The target was a DsrE family protein from Leptospirillum.

Target sequence: MACTTFSCGRAEHEPKKLVPRVLFMKTGILLSTHPEKGDARLVRSLVEEALKREDKVYLYLLDDATLYLRESWPNDLVDRGVHVYSCAYGAQNRKIYDSGKTTFCGLVVLTQLMEGCDRFVSFN

Starting binder: DEEDFIQKMLSKEYSPEESIEILEKMAKEDKEFREELGDYVEEYKEAVKNGDFYEGEKILADIALDL

Computed backbone of the complex, before any changes:
């Protein structure tokens, strides 16, 4: 992995991964709690800090957090360049059929985020 | 842009065949990424051929993380 404080030479090895055009840190966030628990405020603050660092930011909405798809802020995050994923199954069970600007997907995406992000934080 | 295409593939807005066409085009248009993306594209095509849609989704997610 390249150092976090400067760009390292990617030409040194032949990884299976794509060589990124700009080296940046990846911050992943899992939000799975019901909106009544109020974790969205903390998540949005964490996203703001990560965006200030110029991280690539990934947010996965799981279980009761798919109810946040009824609110505008997940779409606002997508407009700001955050990659927002929503559990299709969780949303469907809660009668939410419109992902807005977020991406409906399965749990495989979550597992890959957990494996591939440099920082991963969950709200359970 | 490239990330937008991958997100639409993950959300099933494209058929697997459409996704392959788009991935192959992306791999041809960027010489710096061609070899690495080409490897992902070939793995994705094999997963689709075998009907291994779990593996296919895994590969698309890996591409999205690497872009």
């Amino acid at each position: 992995m390249a150092c976090t404080t400067f760009s390292c030479g990617r030409a040194e090895h032949e990884p299976k991964k794509l060589v990124p055009r700009v080296l940046f840190m990846k911050t992943g966030i899992l939000l799975s709690t019901h909106p009544e628990k109020g974790d969205a405020r903390l998540v949005r603050s964490l996203v703001e800090e990560a965006l200030k660092r110029e991280d690539k930011v990934y947010l996965y909405l799981l279980d009761d957090a798919t109810l946040y798809l009824r609110e505008s802020w997940p779409n606002d995050l997508v407009d700001r360049g955050v990659h927002v994923y929503s559990c299709a199954y969780g949303a469907q069970n809660r009668k939410i059929y419109d992902s807005g600007k977020t991406t409906f997907c399965g749990l495989v995406v979550l597992t890959q985020l957990m494996e591939g992000c440099d920082r991963f934080v969950s709200f359970n | 842009d490239e990330e937008d295409f991958i997100q639409k593939m993950l959300s099933k807005e494209y058929s697997p065949e459409e996704s392959i066409e788009i991935l192959e085009k992306m791999a041809k248009e960027d010489k710096e990424f061609r070899e690495e993306l080409g490897d992902y594209v070939e793995e994705y095509k094999e997963a689709v051929k075998n009907g291994d849609f779990y593996e296919g989704e895994k590969i698309l997610a890996d591409i999205a993380l690497d872009l």

All structures and effects on binding described here were computed predictions, and none was measured.

## Step 1: D62->L

D62->L was predicted to loosen the binder's hold on the target. D62, in the binder's fourth helix, had formed a hydrogen bond with target Q112. A leucine side chain cannot form that bond, which may explain the loss, although the variant could not be placed reliably on the target. The starting design remained the running best.

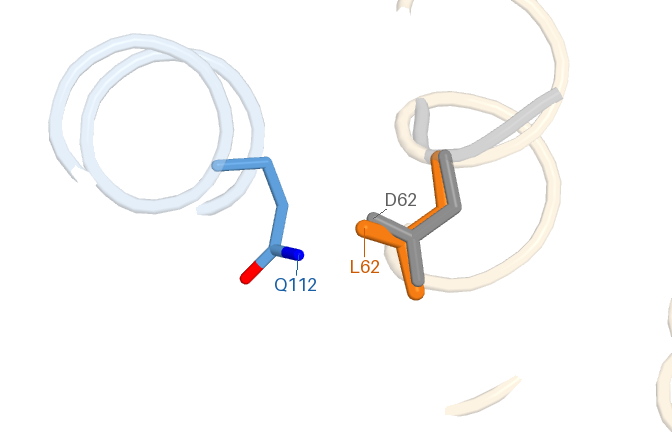
D62->L beside target Q112, with the variant laid onto the earlier pose, the old side chain in gray, the new one in orange and target residues in blue. Only one of the repeated predictions is pictured each time, with dashes for its possible hydrogen bonds; a bond that most other predictions lack is treated as absent in the text.

## Step 2: L10->I

The computed effect of L10->I on binding was strongly favorable. In the binder's first helix, L10 had only grazed target Y85, T103, F104, C105 and V109, whereas isoleucine settled against T103. The two side chains are isomers, but isoleucine branches closer to the backbone, a shape that apparently suited this stretch of target strand. The variant became the running best.

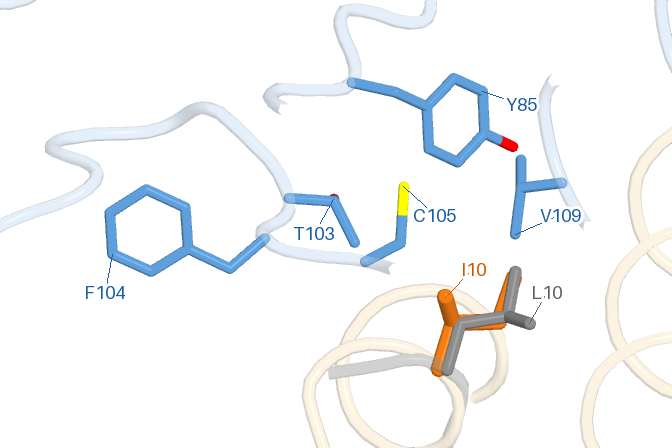
L10->I with target Y85, T103, F104, C105 and V109.

## Step 3: I10->L and E36->N

In the variant with I10->L and E36->N, predicted recognition of the target was poorer. Leucine gave up the close fit against target T103 and returned to its glancing contacts. Position 36, in the binder's third helix, had no lasting contact with either side chain. A new hydrogen bond from binder E3 to target H83 did not compensate. Step 2 pointed to the leucine as a likely cause, and neither replacement was kept.

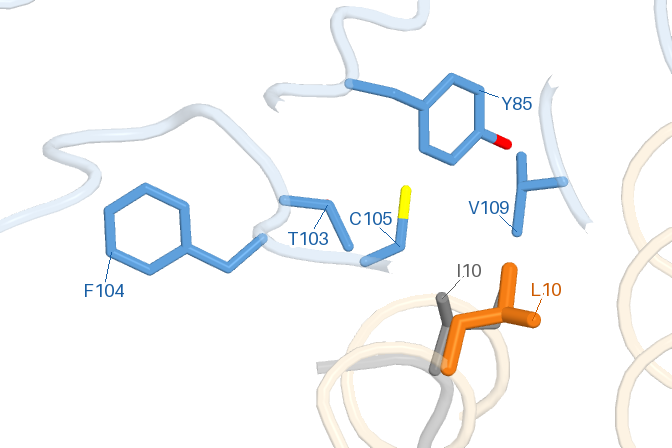
I10->L with target Y85, T103, F104, C105 and V109.

## Step 4: I10->L and D39->S

When I10->L was paired with D39->S, binding was expected to be poorer than for the running best. Leucine again only skimmed the surface around target T103, and binder E3 again gained a hydrogen bond to target H83. In the third helix, serine lost the faint contact of D39 with target K16. Its own effect could not be separated from that of the leucine, and the pair was dropped.

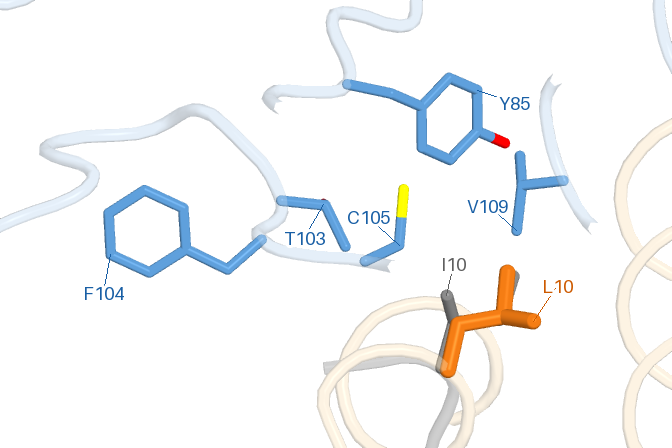
I10->L against target Y85, T103, F104, C105 and V109.

## Step 5: E3->K, E35->D, E43->L and D66->E

Together, E3->K, E35->D, E43->L and D66->E weakened the modelled hold on the target. Reversing the charge at position 3, in the binder's opening loop, traded a salt bridge with target K56 for contact with target H83. Near the other end, E66 preserved the salt bridge to target K26 and added a backbone hydrogen bond to K56, but neighboring L65 lost its backbone bond to K26. Positions 35 and 43, in the third helix, stayed clear of the target. No single replacement could be blamed, and the set was discarded.

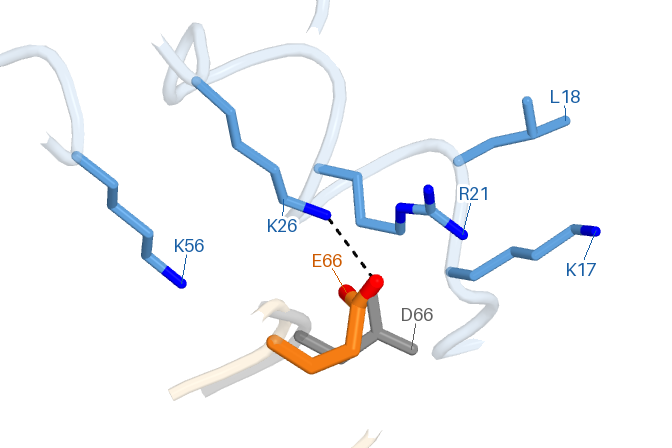
D66->E with target K17, L18, R21, K26 and K56.

## Step 6: A64->Y and L67->Q

The predicted effect of A64->Y with L67->Q was strongly unfavorable. A64, late in the fourth helix, had lain just within reach of target Y58 and Y85, and the binder's terminal L67 had made a backbone hydrogen bond to target K56. The variant had no dependable bound structure. A tyrosine ring may have been too bulky for the space beside the target's tyrosines, but neither replacement was tested alone, and neither was kept.

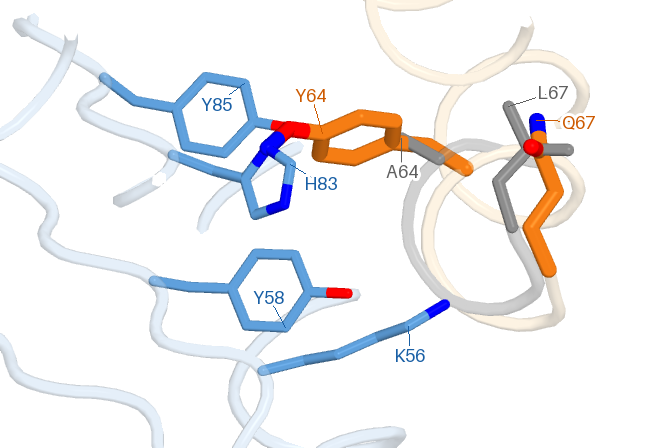
A64->Y and L67->Q with target K56, Y58, H83 and Y85.

## Step 7: E57->S

In the E57->S variant, computed recognition of the target was much poorer. E57, in the fourth helix, had done two jobs, hydrogen bonding to the backbone of target G106 while lying against target V108 and V109. Serine is polar but was probably too short for either task. The variant's position on the target was uncertain, and glutamate stayed.

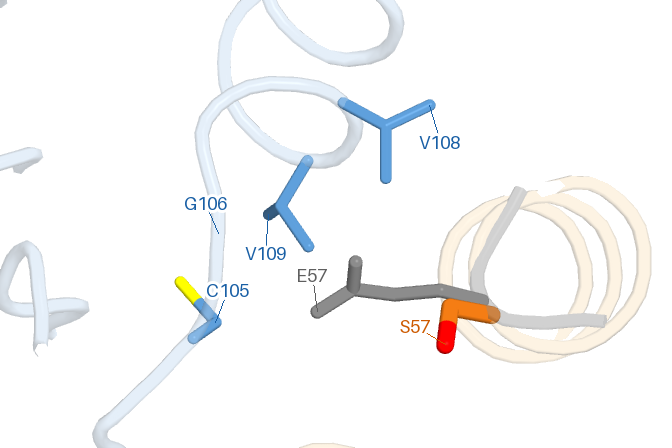
E57->S near target C105, G106, V108 and V109, with the variant laid onto the earlier pose.

## Step 8: D1->S, D4->Y, Q7->D and E32->Q

With D1->S, D4->Y, Q7->D and E32->Q made together, binding was expected to be better. In the binder's first helix, Q7 had rested against target Y85 and hydrogen bonded to both Y85 and T103. Aspartate retained only the bond to Y85, which its carboxylate was well suited to accept. Positions 1 and 4 in the opening loop and 32 in the third helix had no persistent contacts before or after, so the contacts did not explain the gain. All four replacements entered the running best.

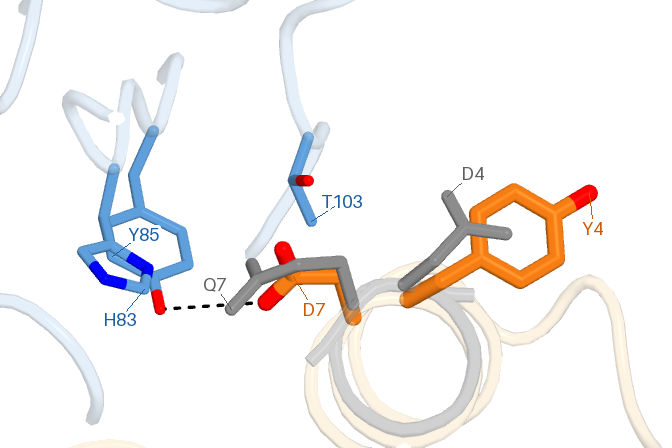
Q7->D and D4->Y with target H83, Y85 and T103.

## Step 9: E36->D

E36->D left the predicted hold on the target about as it was. In the running best, binder E36 had formed a salt bridge with target R21. Aspartate, with the same charge on a shorter side chain, no longer made steady contact, which suggested that the bridge contributed little. E36 was retained.

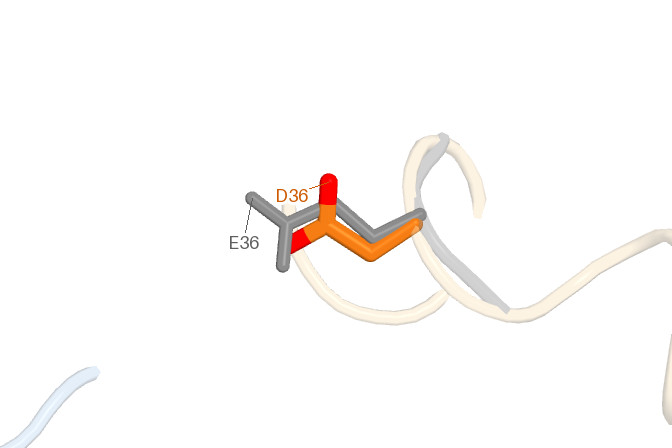
E36->D, with the old binder laid onto the new pose and no target residue close enough to be drawn.

## Step 10: D7->R

The computed effect of D7->R was unfavorable for binding. Arginine lay against target T103 but lost the aspartate's hydrogen bond to target Y85. Binder E3 also came away from target H83, and binder E57 from target V109, while binder L65 gained a backbone bond to target Y58. The long, positive side chain seemed to unsettle a site that accommodated shorter hydrogen-bond acceptors. D7 stayed.

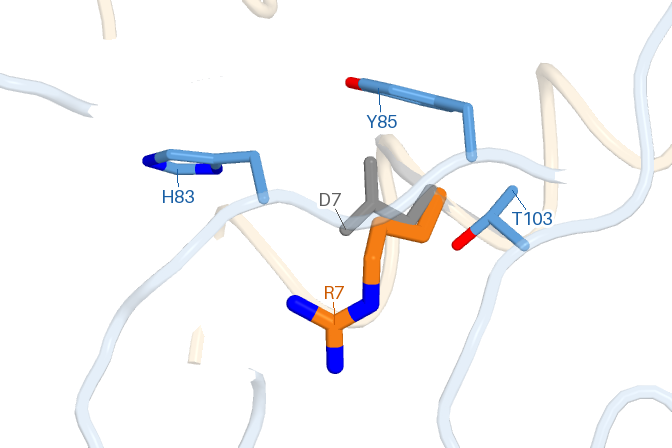
D7->R with target H83, Y85 and T103.

## Step 11: E57->G

In the E57->G variant, predicted recognition was much poorer, and no trustworthy bound arrangement emerged. Glycine removed the side chain that had reached target G106, V108 and V109, and its flexibility may also have weakened the fourth helix. Since serine had fared similarly, loss of the glutamate's reach was the simpler explanation. The replacement was dropped.

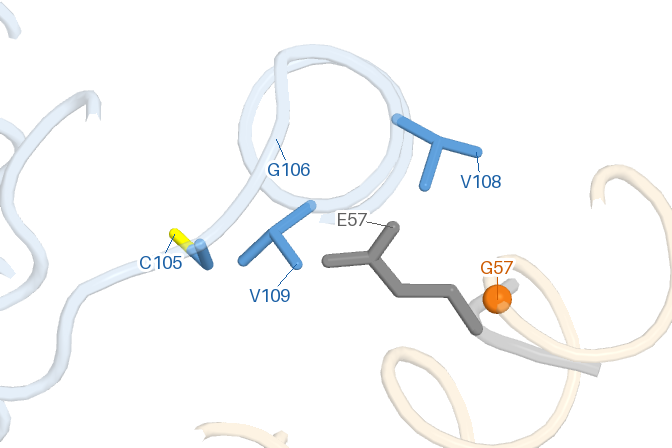
E57->G near target C105, G106, V108 and V109, with the variant laid onto the earlier pose.

## Step 12: L67->R

With L67->R, binding was expected to be comparable to that of the running best. The binder's last residue exchanged its backbone hydrogen bond to target K56 for contact with target G116. Binder E3 gained a hydrogen bond to target H83, and binder A64 a backbone bond to target Y58. Meanwhile, binder E36 and D66 lost their salt bridges with target R21 and K26, respectively. Gains and losses apparently balanced, and L67 was retained.

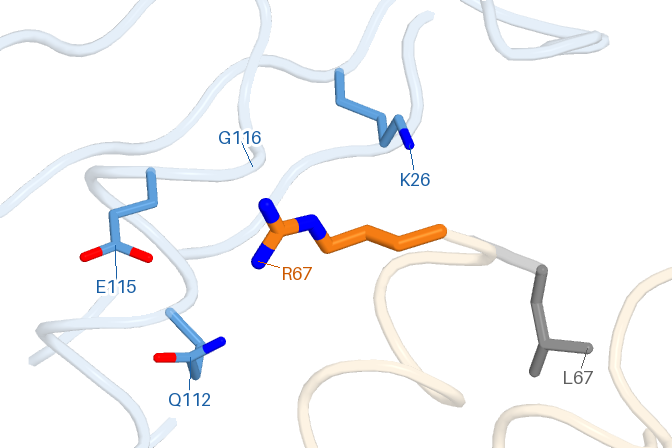
L67->R with target K26, Q112, E115 and G116, the old binder laid onto the new pose.

## Step 13: E3->P and E43->L

E3->P with E43->L made the modelled hold much tighter. Proline lay against target V78, whereas glutamate had lain against target H83. Binder Y4, carried since step 8, now contacted target H83 and G81 and hydrogen bonded to the G81 backbone. The rigid, nonpolar proline may have both suited the valine and positioned the tyrosine. Position 43 stayed away from the target, although an indirect contribution from its leucine could not be excluded. Both replacements joined the running best.

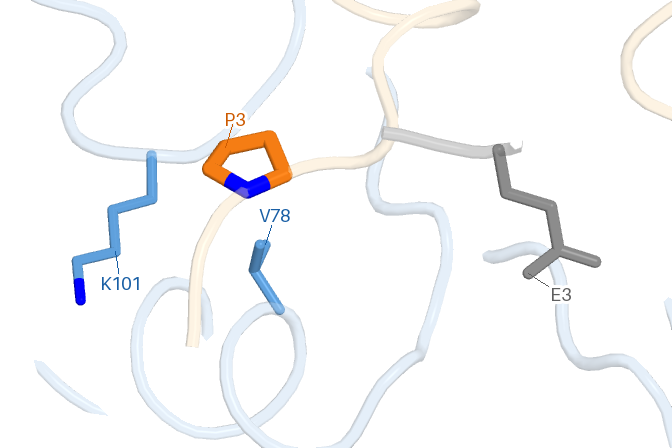
E3->P with target V78 and K101, the old binder laid onto the new pose.

## Step 14: S1->V, E36->M, D39->W and D62->N

The combined effect of S1->V, E36->M, D39->W and D62->N was computed to be strongly unfavorable. Beforehand, binder S1 had made a backbone hydrogen bond to target D79, E36 had brushed target R21, D39 had lacked a stable contact, and D62 had hydrogen bonded to target Q112. The variant could not be positioned with confidence, so the cause remained open. Losing the aspartate at 62 echoed step 1, although asparagine can still form hydrogen bonds. The set was discarded.

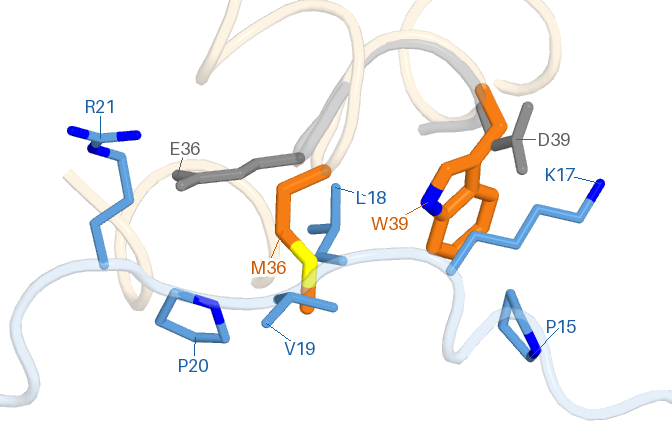
E36->M and D39->W near target P15, K17, L18, V19, P20 and R21, with the variant laid onto the earlier pose.

## Step 15: I10->L

In the variant with I10->L alone, predicted recognition was much poorer. Isoleucine had fitted against target Y85 and T103. Leucine kept Y85 but exchanged T103 for target V109, and binder P3 lost contact with target V78. Mirroring step 2, this suggested that the fit against T103 depended on side-chain shape and helped seat the binder's first residues. I10 stayed.

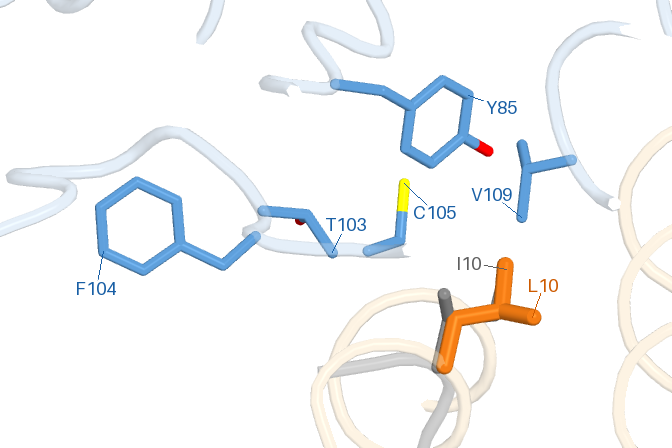
I10->L among target Y85, T103, F104, C105 and V109.

## Step 16: L37->K and L65->M

With L37->K and L65->M, binding was expected to be much poorer. In the fourth helix, L65 had nestled among target Y58, Q112, L113 and G116, with backbone hydrogen bonds to target K26 and K56. Methionine reached target C117 but lost Q112 and the bond to K56. Elsewhere, the binder's P3, I10 and A64 lost their respective links to target V78, Y85 and Y58, while binder Y4 gained a hydrogen bond to the V78 backbone. Position 37 made no steady target contact, but a charge there might have disturbed the binder's own fold. Either replacement could have been responsible, and neither was kept.

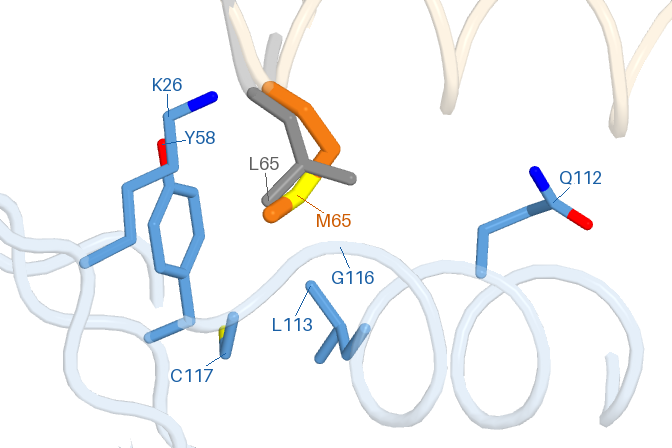
L65->M with target K26, Y58, Q112, L113, G116 and C117.

## The resulting design

The best design overall was that of step 13, which carried D1->S, E3->P, D4->Y, Q7->D, L10->I, E32->Q and E43->L. It had a confidently modelled interface and was predicted to bind far better than the starting design.

Final binder: SEPYFIDKMISKEYSPEESIEILEKMAKEDKQFREELGDYVELYKEAVKNGDFYEGEKILADIALDL

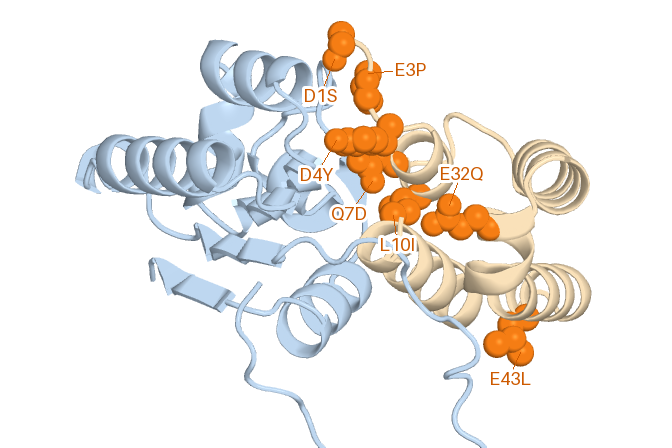
The final complex, with the target in pale blue, the binder in pale orange and the side chains that differ from the start as orange spheres.

## What the target wanted

The predictions favored a binder that engaged the target through two segments. In the first helix, the clearest preference was for isoleucine over leucine at position 10, against target Y85 and T103. Position 7 suited a compact hydrogen-bond acceptor, with aspartate finally bonding to target H83 and Y85. Just ahead of that helix, P3 against target V78 and Y4 against target G81 and H83 extended the interface, although both had arrived alongside other replacements.

In the fourth helix, the predictions favored a long glutamate at 57 to reach the backbone of target G106, and aspartate at 62 to bond with target Q112. Binder Y54, K58 and A61, never varied, covered the target's V108, V109 and Q112 between them. A small residue at 64 and leucine at 65 also appeared suitable, on the weaker evidence of combined replacements. Position 67 tolerated arginine, and the salt bridge from position 36 seemed dispensable.

For predicted binding, the clearest choices to avoid were leucine at 10 or 62, arginine at 7, and a very short or absent side chain at 57.